# Substitutions in a minibinder against a DUF427 domain-containing protein

Target, a DUF427 domain-containing protein: MSSSMTKQKLNPRNFPRPPSCEKTPRHLEVKWPNGDTIAETKEAYWVLETFHPPTYYLPPSSLKLPLSKNSHGSFCEWKGRASYYDIKDPDGQEVRSRIWSYDNPTGGFKDIKDYLSFYAGPWDCYVDGEKVEAQPGDFYGGWMTNDIEREHVKGAPGTRHCQATSATSPCPFPTTQTA

Starting binder: ELEELKKLFDKFIKEQSKKLGVDLSELQEYFDLAVKHLDEYKEFVEENGGYDSSDVMDFLNYIYSKENQ

All structures and binding outcomes here were computed, and none was measured in an experiment.

## Candidate 1

The binder received Gln16Lys, Lys19Phe, Tyr30Phe and Asn61Gln. Gln16 had touched target Glu77, while Lys19, Tyr30 and Asn61 had hydrogen-bonded to the target backbone at Glu77, Gly73 and Phe75, respectively. In summary, the prediction was a large setback against the starting design, which remained the baseline. No reliable pose emerged, possibly because bonds to a backbone depend on precise side-chain reach.

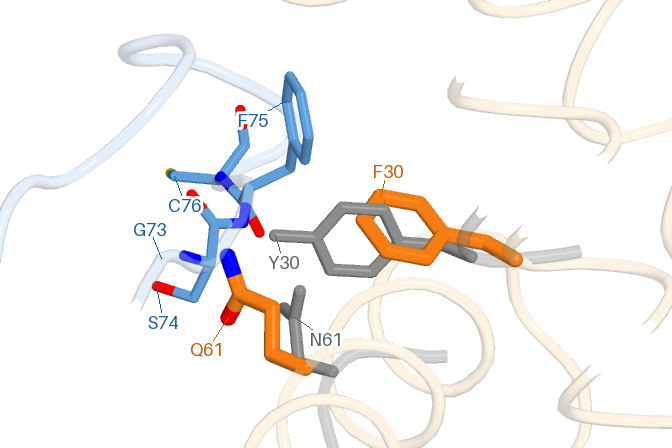
Asn61Gln and Tyr30Phe near target Gly73, Ser74 and Phe75, with old side chains gray, new ones orange and target residues blue. Here and below, any dashes link polar atoms that lie close in one sampled model; the description keeps to bonds found in a majority of the models.

## Candidate 2

Gln16Arg, Ser53Asn and Tyr62Val came together. Gln16 had rested on target Glu77, Ser53 had grazed it, and Tyr62 had lain against target Phe139. Judged against the baseline, predicted binding was greatly diminished. The binder could not be placed with confidence, and no single substitution could be blamed.

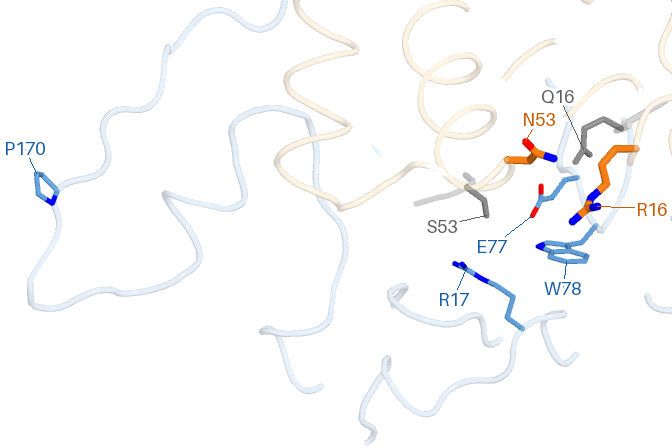
Gln16Arg and Ser53Asn near target Arg17, Glu77 and Trp78.

## Candidate 3

Tyr41Asp, Asn48Gln and Tyr62Leu replaced residues touching target Phe173 (Tyr41) and Phe139 (the other two). The backbone of Asn48 had also bonded to target Tyr140 and Gly155. Relative to the baseline, the modelled association weakened sharply. The pose was uncertain, perhaps because packing against those aromatic rings was disturbed.

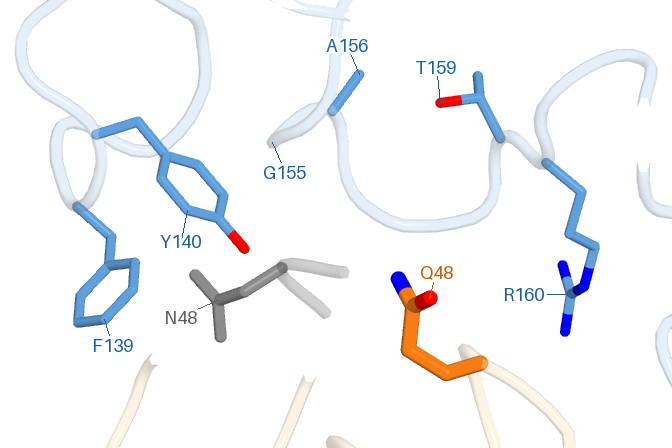
Asn48Gln near target Phe139, Tyr140 and Gly155.

## Candidate 4

Gln16Asn, Tyr41Leu and Asp52Glu altered, respectively, contacts with target Glu77 and Phe173 and salt bridges to target Arg17 and Lys154. The predicted result was a setback. In a shifted pose, Asn16 and Leu41 had no steady partners, Glu52 bridged only to Arg17, and binder Tyr30 and Asp58 lost hydrogen bonds. The longer glutamate may have fitted poorly between the two positive charges.

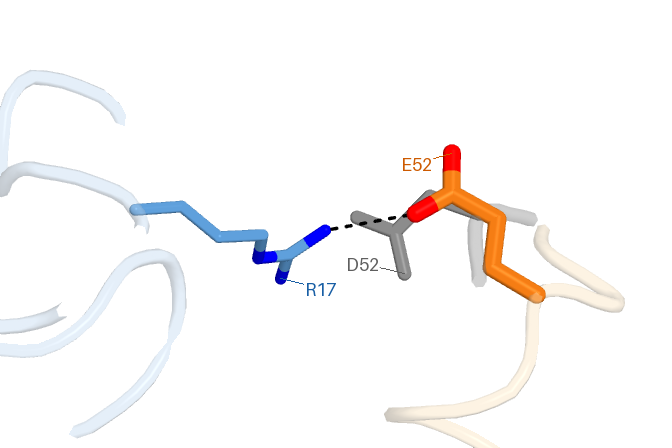
Asp52Glu beside target Arg17.

## Candidate 5

Ser53Thr and Tyr62Lys changed a loop residue that had brushed target Glu77 and a third-helix residue lying on target Phe139. Compared with the baseline, the pair conferred much poorer predicted binding. There was no dependable pose from which to read a cause.

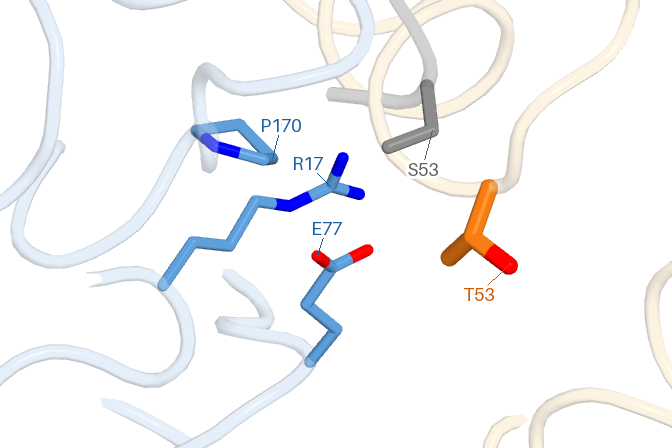
Ser53Thr near target Arg17, Glu77 and Pro170.

## Candidate 6

Glu26Ser, Tyr30Lys and Tyr51Glu were combined. Glu26 had formed a salt bridge with target Arg81, Tyr30 had covered target Ser74 and Phe75, and Tyr51 had leaned on target Arg160. The computed association was far weaker than the baseline's. No convincing pose was found; giving up a charge pair and two aromatic rings was plausibly costly.

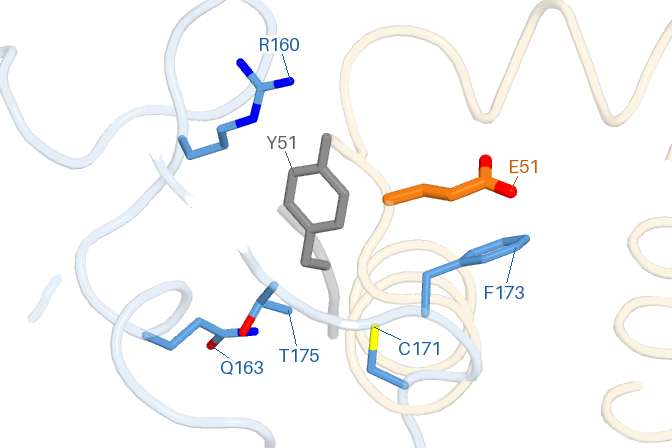
Tyr51Glu near target Arg160, Cys171 and Phe173.

## Candidate 7

This candidate carried Val22Lys, Leu27Phe, Lys42Glu and Glu46Phe. Val22 and Leu27 had pressed against target Phe75, whereas Lys42 and Glu46 had made little or no contact. Overall, it was a large predicted setback. The placement was unresolved, but added charge and bulk beside Phe75 may have spoiled a hydrophobic fit.

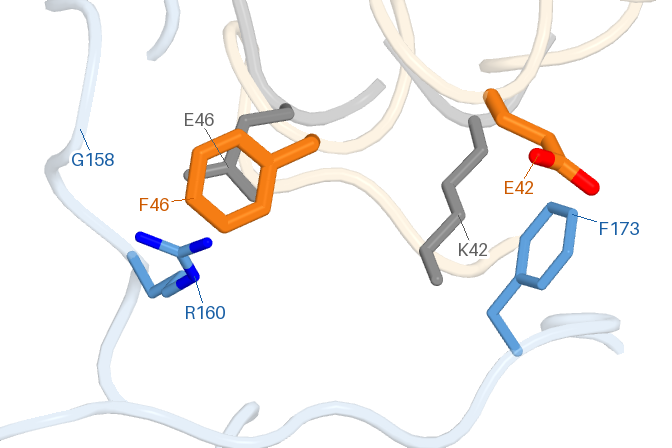
Glu46Phe and Lys42Glu near target Gly158, Arg160 and Phe173.

## Candidate 8

Lys42Leu and Glu47Ala changed peripheral residues, while Asp58Ser replaced one that had touched target Phe139 and hydrogen-bonded to target Tyr140. Judged against the baseline, predicted binding was diminished. No trustworthy pose resulted, though serine may have been too short to reach those rings.

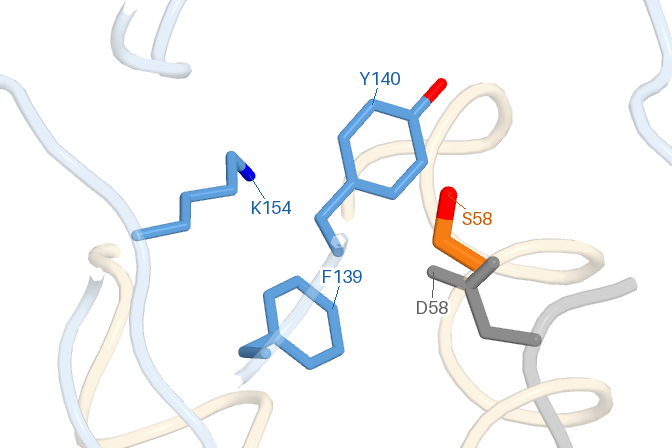
Asp58Ser near target Phe139, Tyr140 and Lys154.

## Candidate 9

Leu2Phe accompanied Gln16Glu, Tyr30Glu and Ser54Asp. Leu2 had lacked a steady partner, Gln16 and Ser54 had contacted target Glu77, and Tyr30 had covered target Ser74 and Phe75. The set greatly weakened the modelled association. The pose was undetermined; repulsion between the new carboxylates and Glu77 was one possible cause, and loss of the Tyr30 ring another.

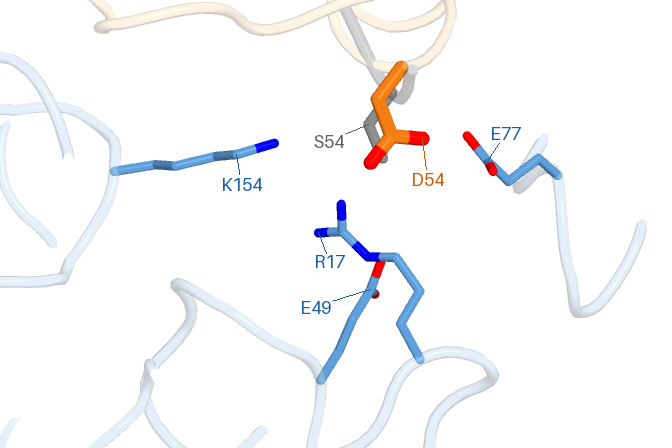
Ser54Asp near target Arg17, Glu77 and Lys154.

## Candidate 10

Lys42Met changed a residue without lasting contacts, and Tyr51Val one resting on target Arg160. The prediction amounted to a severe setback, with no reliable pose. Valine probably could not replace the broad face that tyrosine offers an arginine, although that substitution was not tested alone.

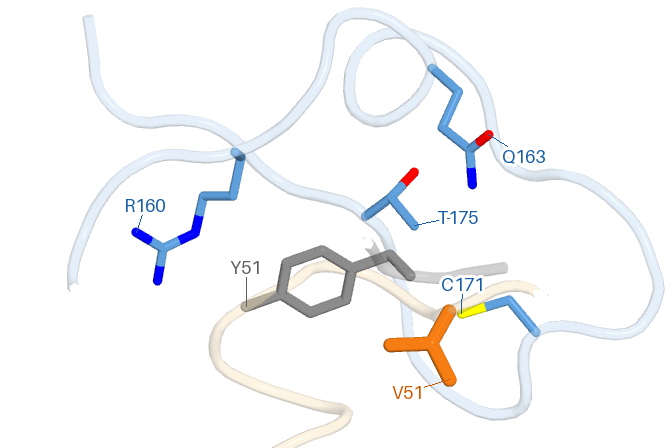
Tyr51Val near target Arg160, Gln163 and Cys171.

## Candidate 11

Asp10Glu, Ser53Thr and Leu60Met were tried together. Of the old residues, only Ser53 had reached the target, grazing Glu77. Against the baseline, they conferred improved predicted binding, and this candidate became the new baseline.

The pose shifted, and Thr53 hydrogen-bonded to target Arg17, while binder Phe44 and Asp58 left target Phe139. Glu10 and Met60 made no steady contacts. The new bond may have helped, but Ser53Thr had also appeared in candidate 5, so it did not guarantee a gain.

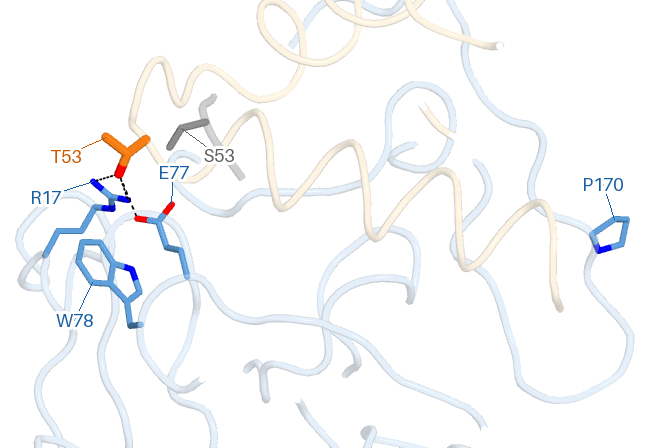
Ser53Thr near target Arg17, Glu77 and Trp78.

## Candidate 12

Leu27Tyr and Asn48Lys replaced a residue against target Phe75 and one now only skimming target Tyr140 and the Lys154 loop. Relative to the new baseline, the computed association weakened greatly, and the pose was uncertain. As in candidate 7, a ring at position 27 may have crowded Phe75.

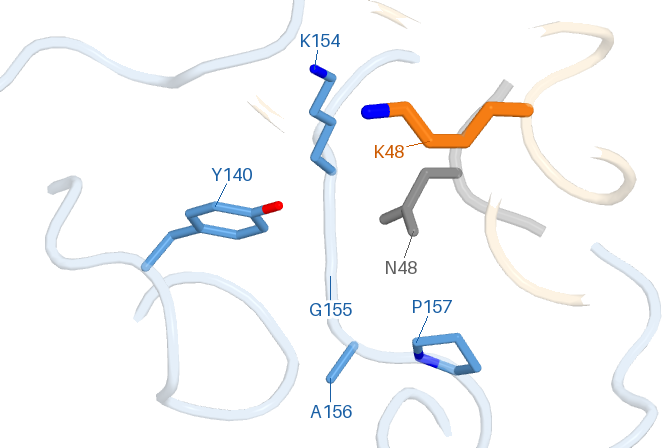
Asn48Lys near target Tyr140, Lys154 and Pro157.

## Candidate 13

Glu26Ser, Tyr30Phe and Thr53Ser changed the partners of target Arg81, the Gly73 and Ser74 backbone, and Arg17, respectively. In sum, this was a large predicted setback. The binder had no well-defined placement, plausibly because both the Glu26 carboxylate and the Tyr30 hydroxyl were gone.

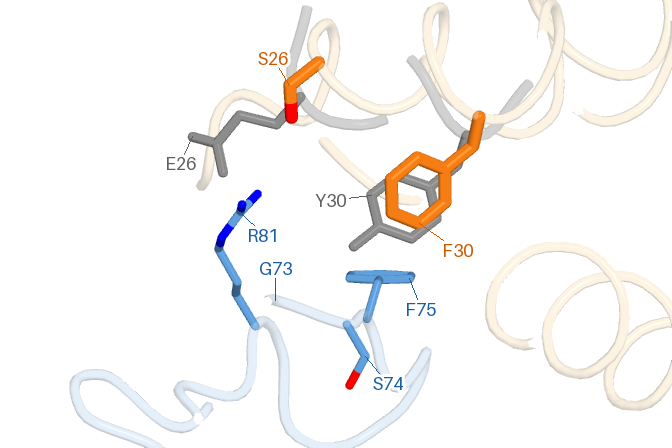
Tyr30Phe and Glu26Ser near target Gly73, Ser74, Phe75 and Arg81.

## Candidate 14

Lys42Asp replaced a residue with no regular partner, and Tyr62Lys one lying on target Phe139. Judged against the baseline, predicted binding improved, and both were carried forward.

In a shifted pose, Asp42 touched target Thr175 and hydrogen-bonded to target Thr176 and Gln177. Lys62 still met Phe139, presumably through its hydrocarbon stem, and binder Phe44 and Asp58 returned to that ring. Thr53 and Lys62 together had fared badly in candidate 5, so their value apparently depended on the surrounding sequence.

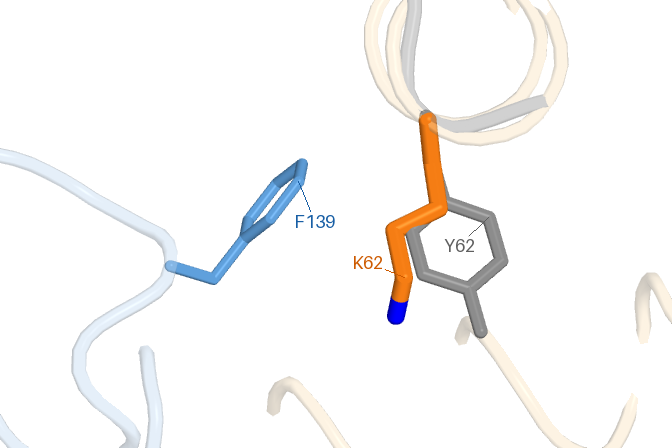
Tyr62Lys beside target Phe139.

## Candidate 15

Gly50Leu changed a loop residue lightly touching target Lys154, His161 and Cys162, and Asp58Trp changed a partner of target Phe139 and Tyr140. The pair left the modelled association essentially unaltered and was not kept.

Leu50 made a backbone hydrogen bond with target Cys162 and met target Cys171 and Phe173. Trp58 lay against target Ser74, Phe139 and Tyr140, while binder Asp55 took over the bond to Tyr140. Added packing may have offset lost polar contacts, including that of binder Ser54 with Lys154.

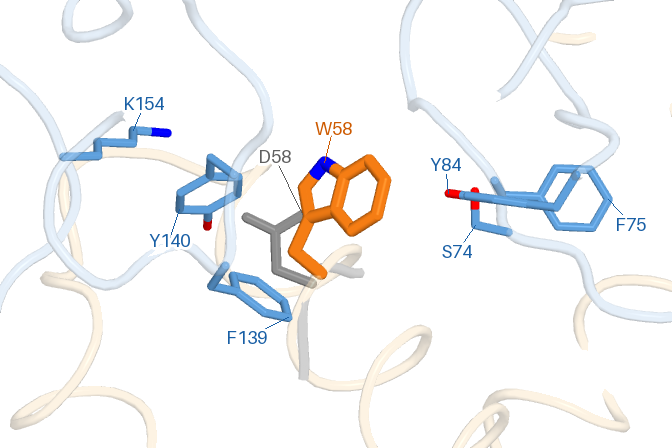
Asp58Trp near target Ser74, Phe139 and Tyr140.

## Candidate 16

The substitutions were Leu2Phe, Gln16Met, Gln28Lys and Val56Ile. Leu2, Gln16 and Val56 had touched target Thr176, Glu77 and Phe173, respectively; Gln28 had no steady partner. The predicted verdict was an improvement, and all four entered the baseline.

Only Met16 among them held a steady contact, still with Glu77. Elsewhere, target Lys154 gained packing from binder Asp52 and a salt bridge from binder Asp58. Flexible, uncharged methionine may suit the hydrocarbon part of Glu77, but the credit could not be assigned to one substitution.

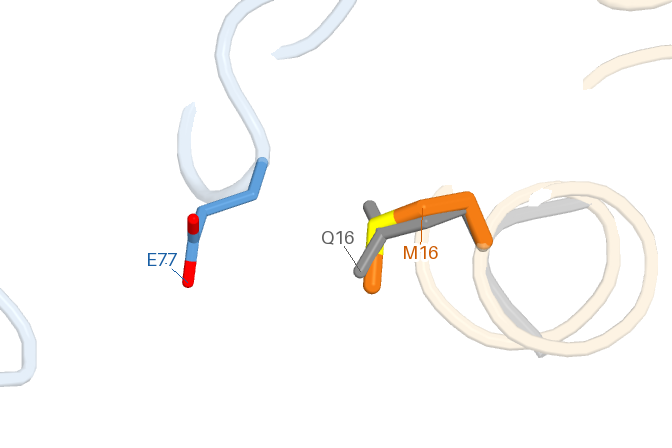
Gln16Met beside target Glu77.

## Candidate 17

Tyr30Glu, Glu46Lys and Met57Ile followed. Tyr30 had lain along target Gly73 to Phe75, Glu46 had grazed target Gly158, and Met57 had touched target Phe75 and Glu77. Against the baseline, predicted binding was greatly diminished.

Glu30 formed a salt bridge with target Arg81 while binder Glu26 lost its own. Ile57 kept only Phe75, Lys46 had no steady contact, and binder Thr53 lost target Arg17. An exchanged salt bridge probably could not repay the tyrosine's packing and hydrogen bonds.

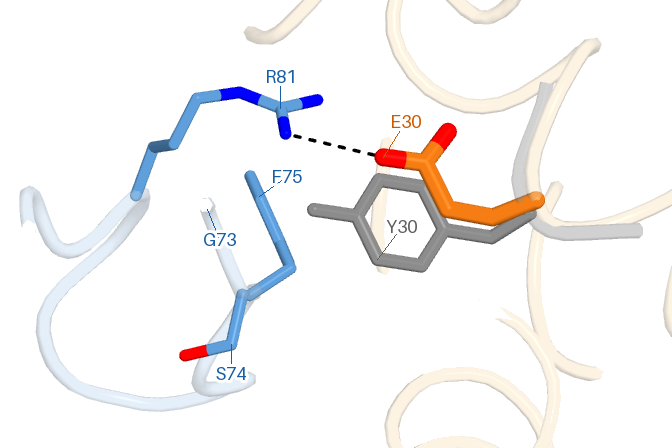
Tyr30Glu near target Gly73, Ser74, Phe75 and Arg81.

## Candidate 18

Leu20Tyr enlarged a residue nestled against target Glu77, Trp78 and Gly80, and Phe44Leu shrank one on target Phe139. Relative to the baseline, the computed association was much weaker. No clear pose emerged; crowding at the first site or reduced packing at the second could have been responsible.

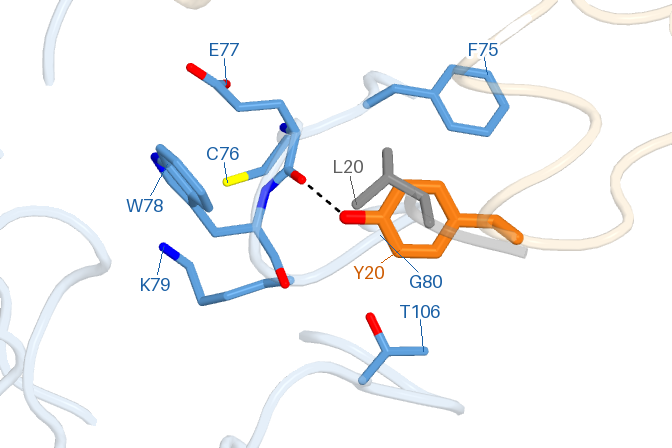
Leu20Tyr near target Glu77, Trp78 and Gly80.

## The resulting design

Candidate 16 was the best overall, with far better predicted binding than the start and a confidently modelled interface. It carried Leu2Phe, Asp10Glu, Gln16Met, Gln28Lys, Lys42Asp, Ser53Thr, Val56Ile, Leu60Met and Tyr62Lys.

Final binder: EFEELKKLFEKFIKEMSKKLGVDLSELKEYFDLAVKHLDEYDEFVEENGGYDTSDIMDFMNKIYSKENQ

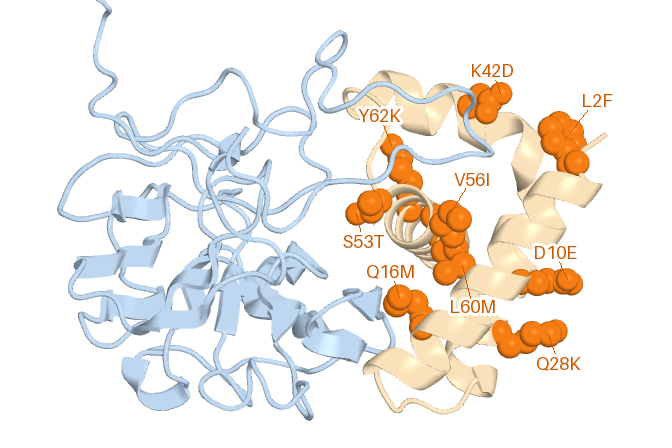
The final complex, with the target pale blue, the binder pale orange and side chains that differ from the start as orange spheres.

## What this target wants from a binder

Around target Phe75, the predictions favored nonaromatic hydrophobic side chains at binder Val22, Leu27 and Met57. Polar anchors flanked them: binder Tyr30 and Asn61 bonded to the target backbone, and binder Glu26 paired with target Arg81. Binder Met16, Lys19 and Leu20 covered target Glu77.

Target Arg17 and Lys154 were best served by short acidic or hydroxyl side chains, namely binder Asp52, Thr53, Ser54 and Asp58. Target Phe139 and Tyr140 took packing from binder Phe44, Asn48, Asp58 and Lys62; position 62 did not need a ring, and position 58 tolerated tryptophan alongside Gly50Leu.

The predictions disfavored replacing binder Tyr30 or Tyr51, removing the acid at 26, placing rings at 20 or 27, lengthening Asp52, and adding acids beside target Glu77. Because substitutions always came in groups, each of these preferences remains an inference.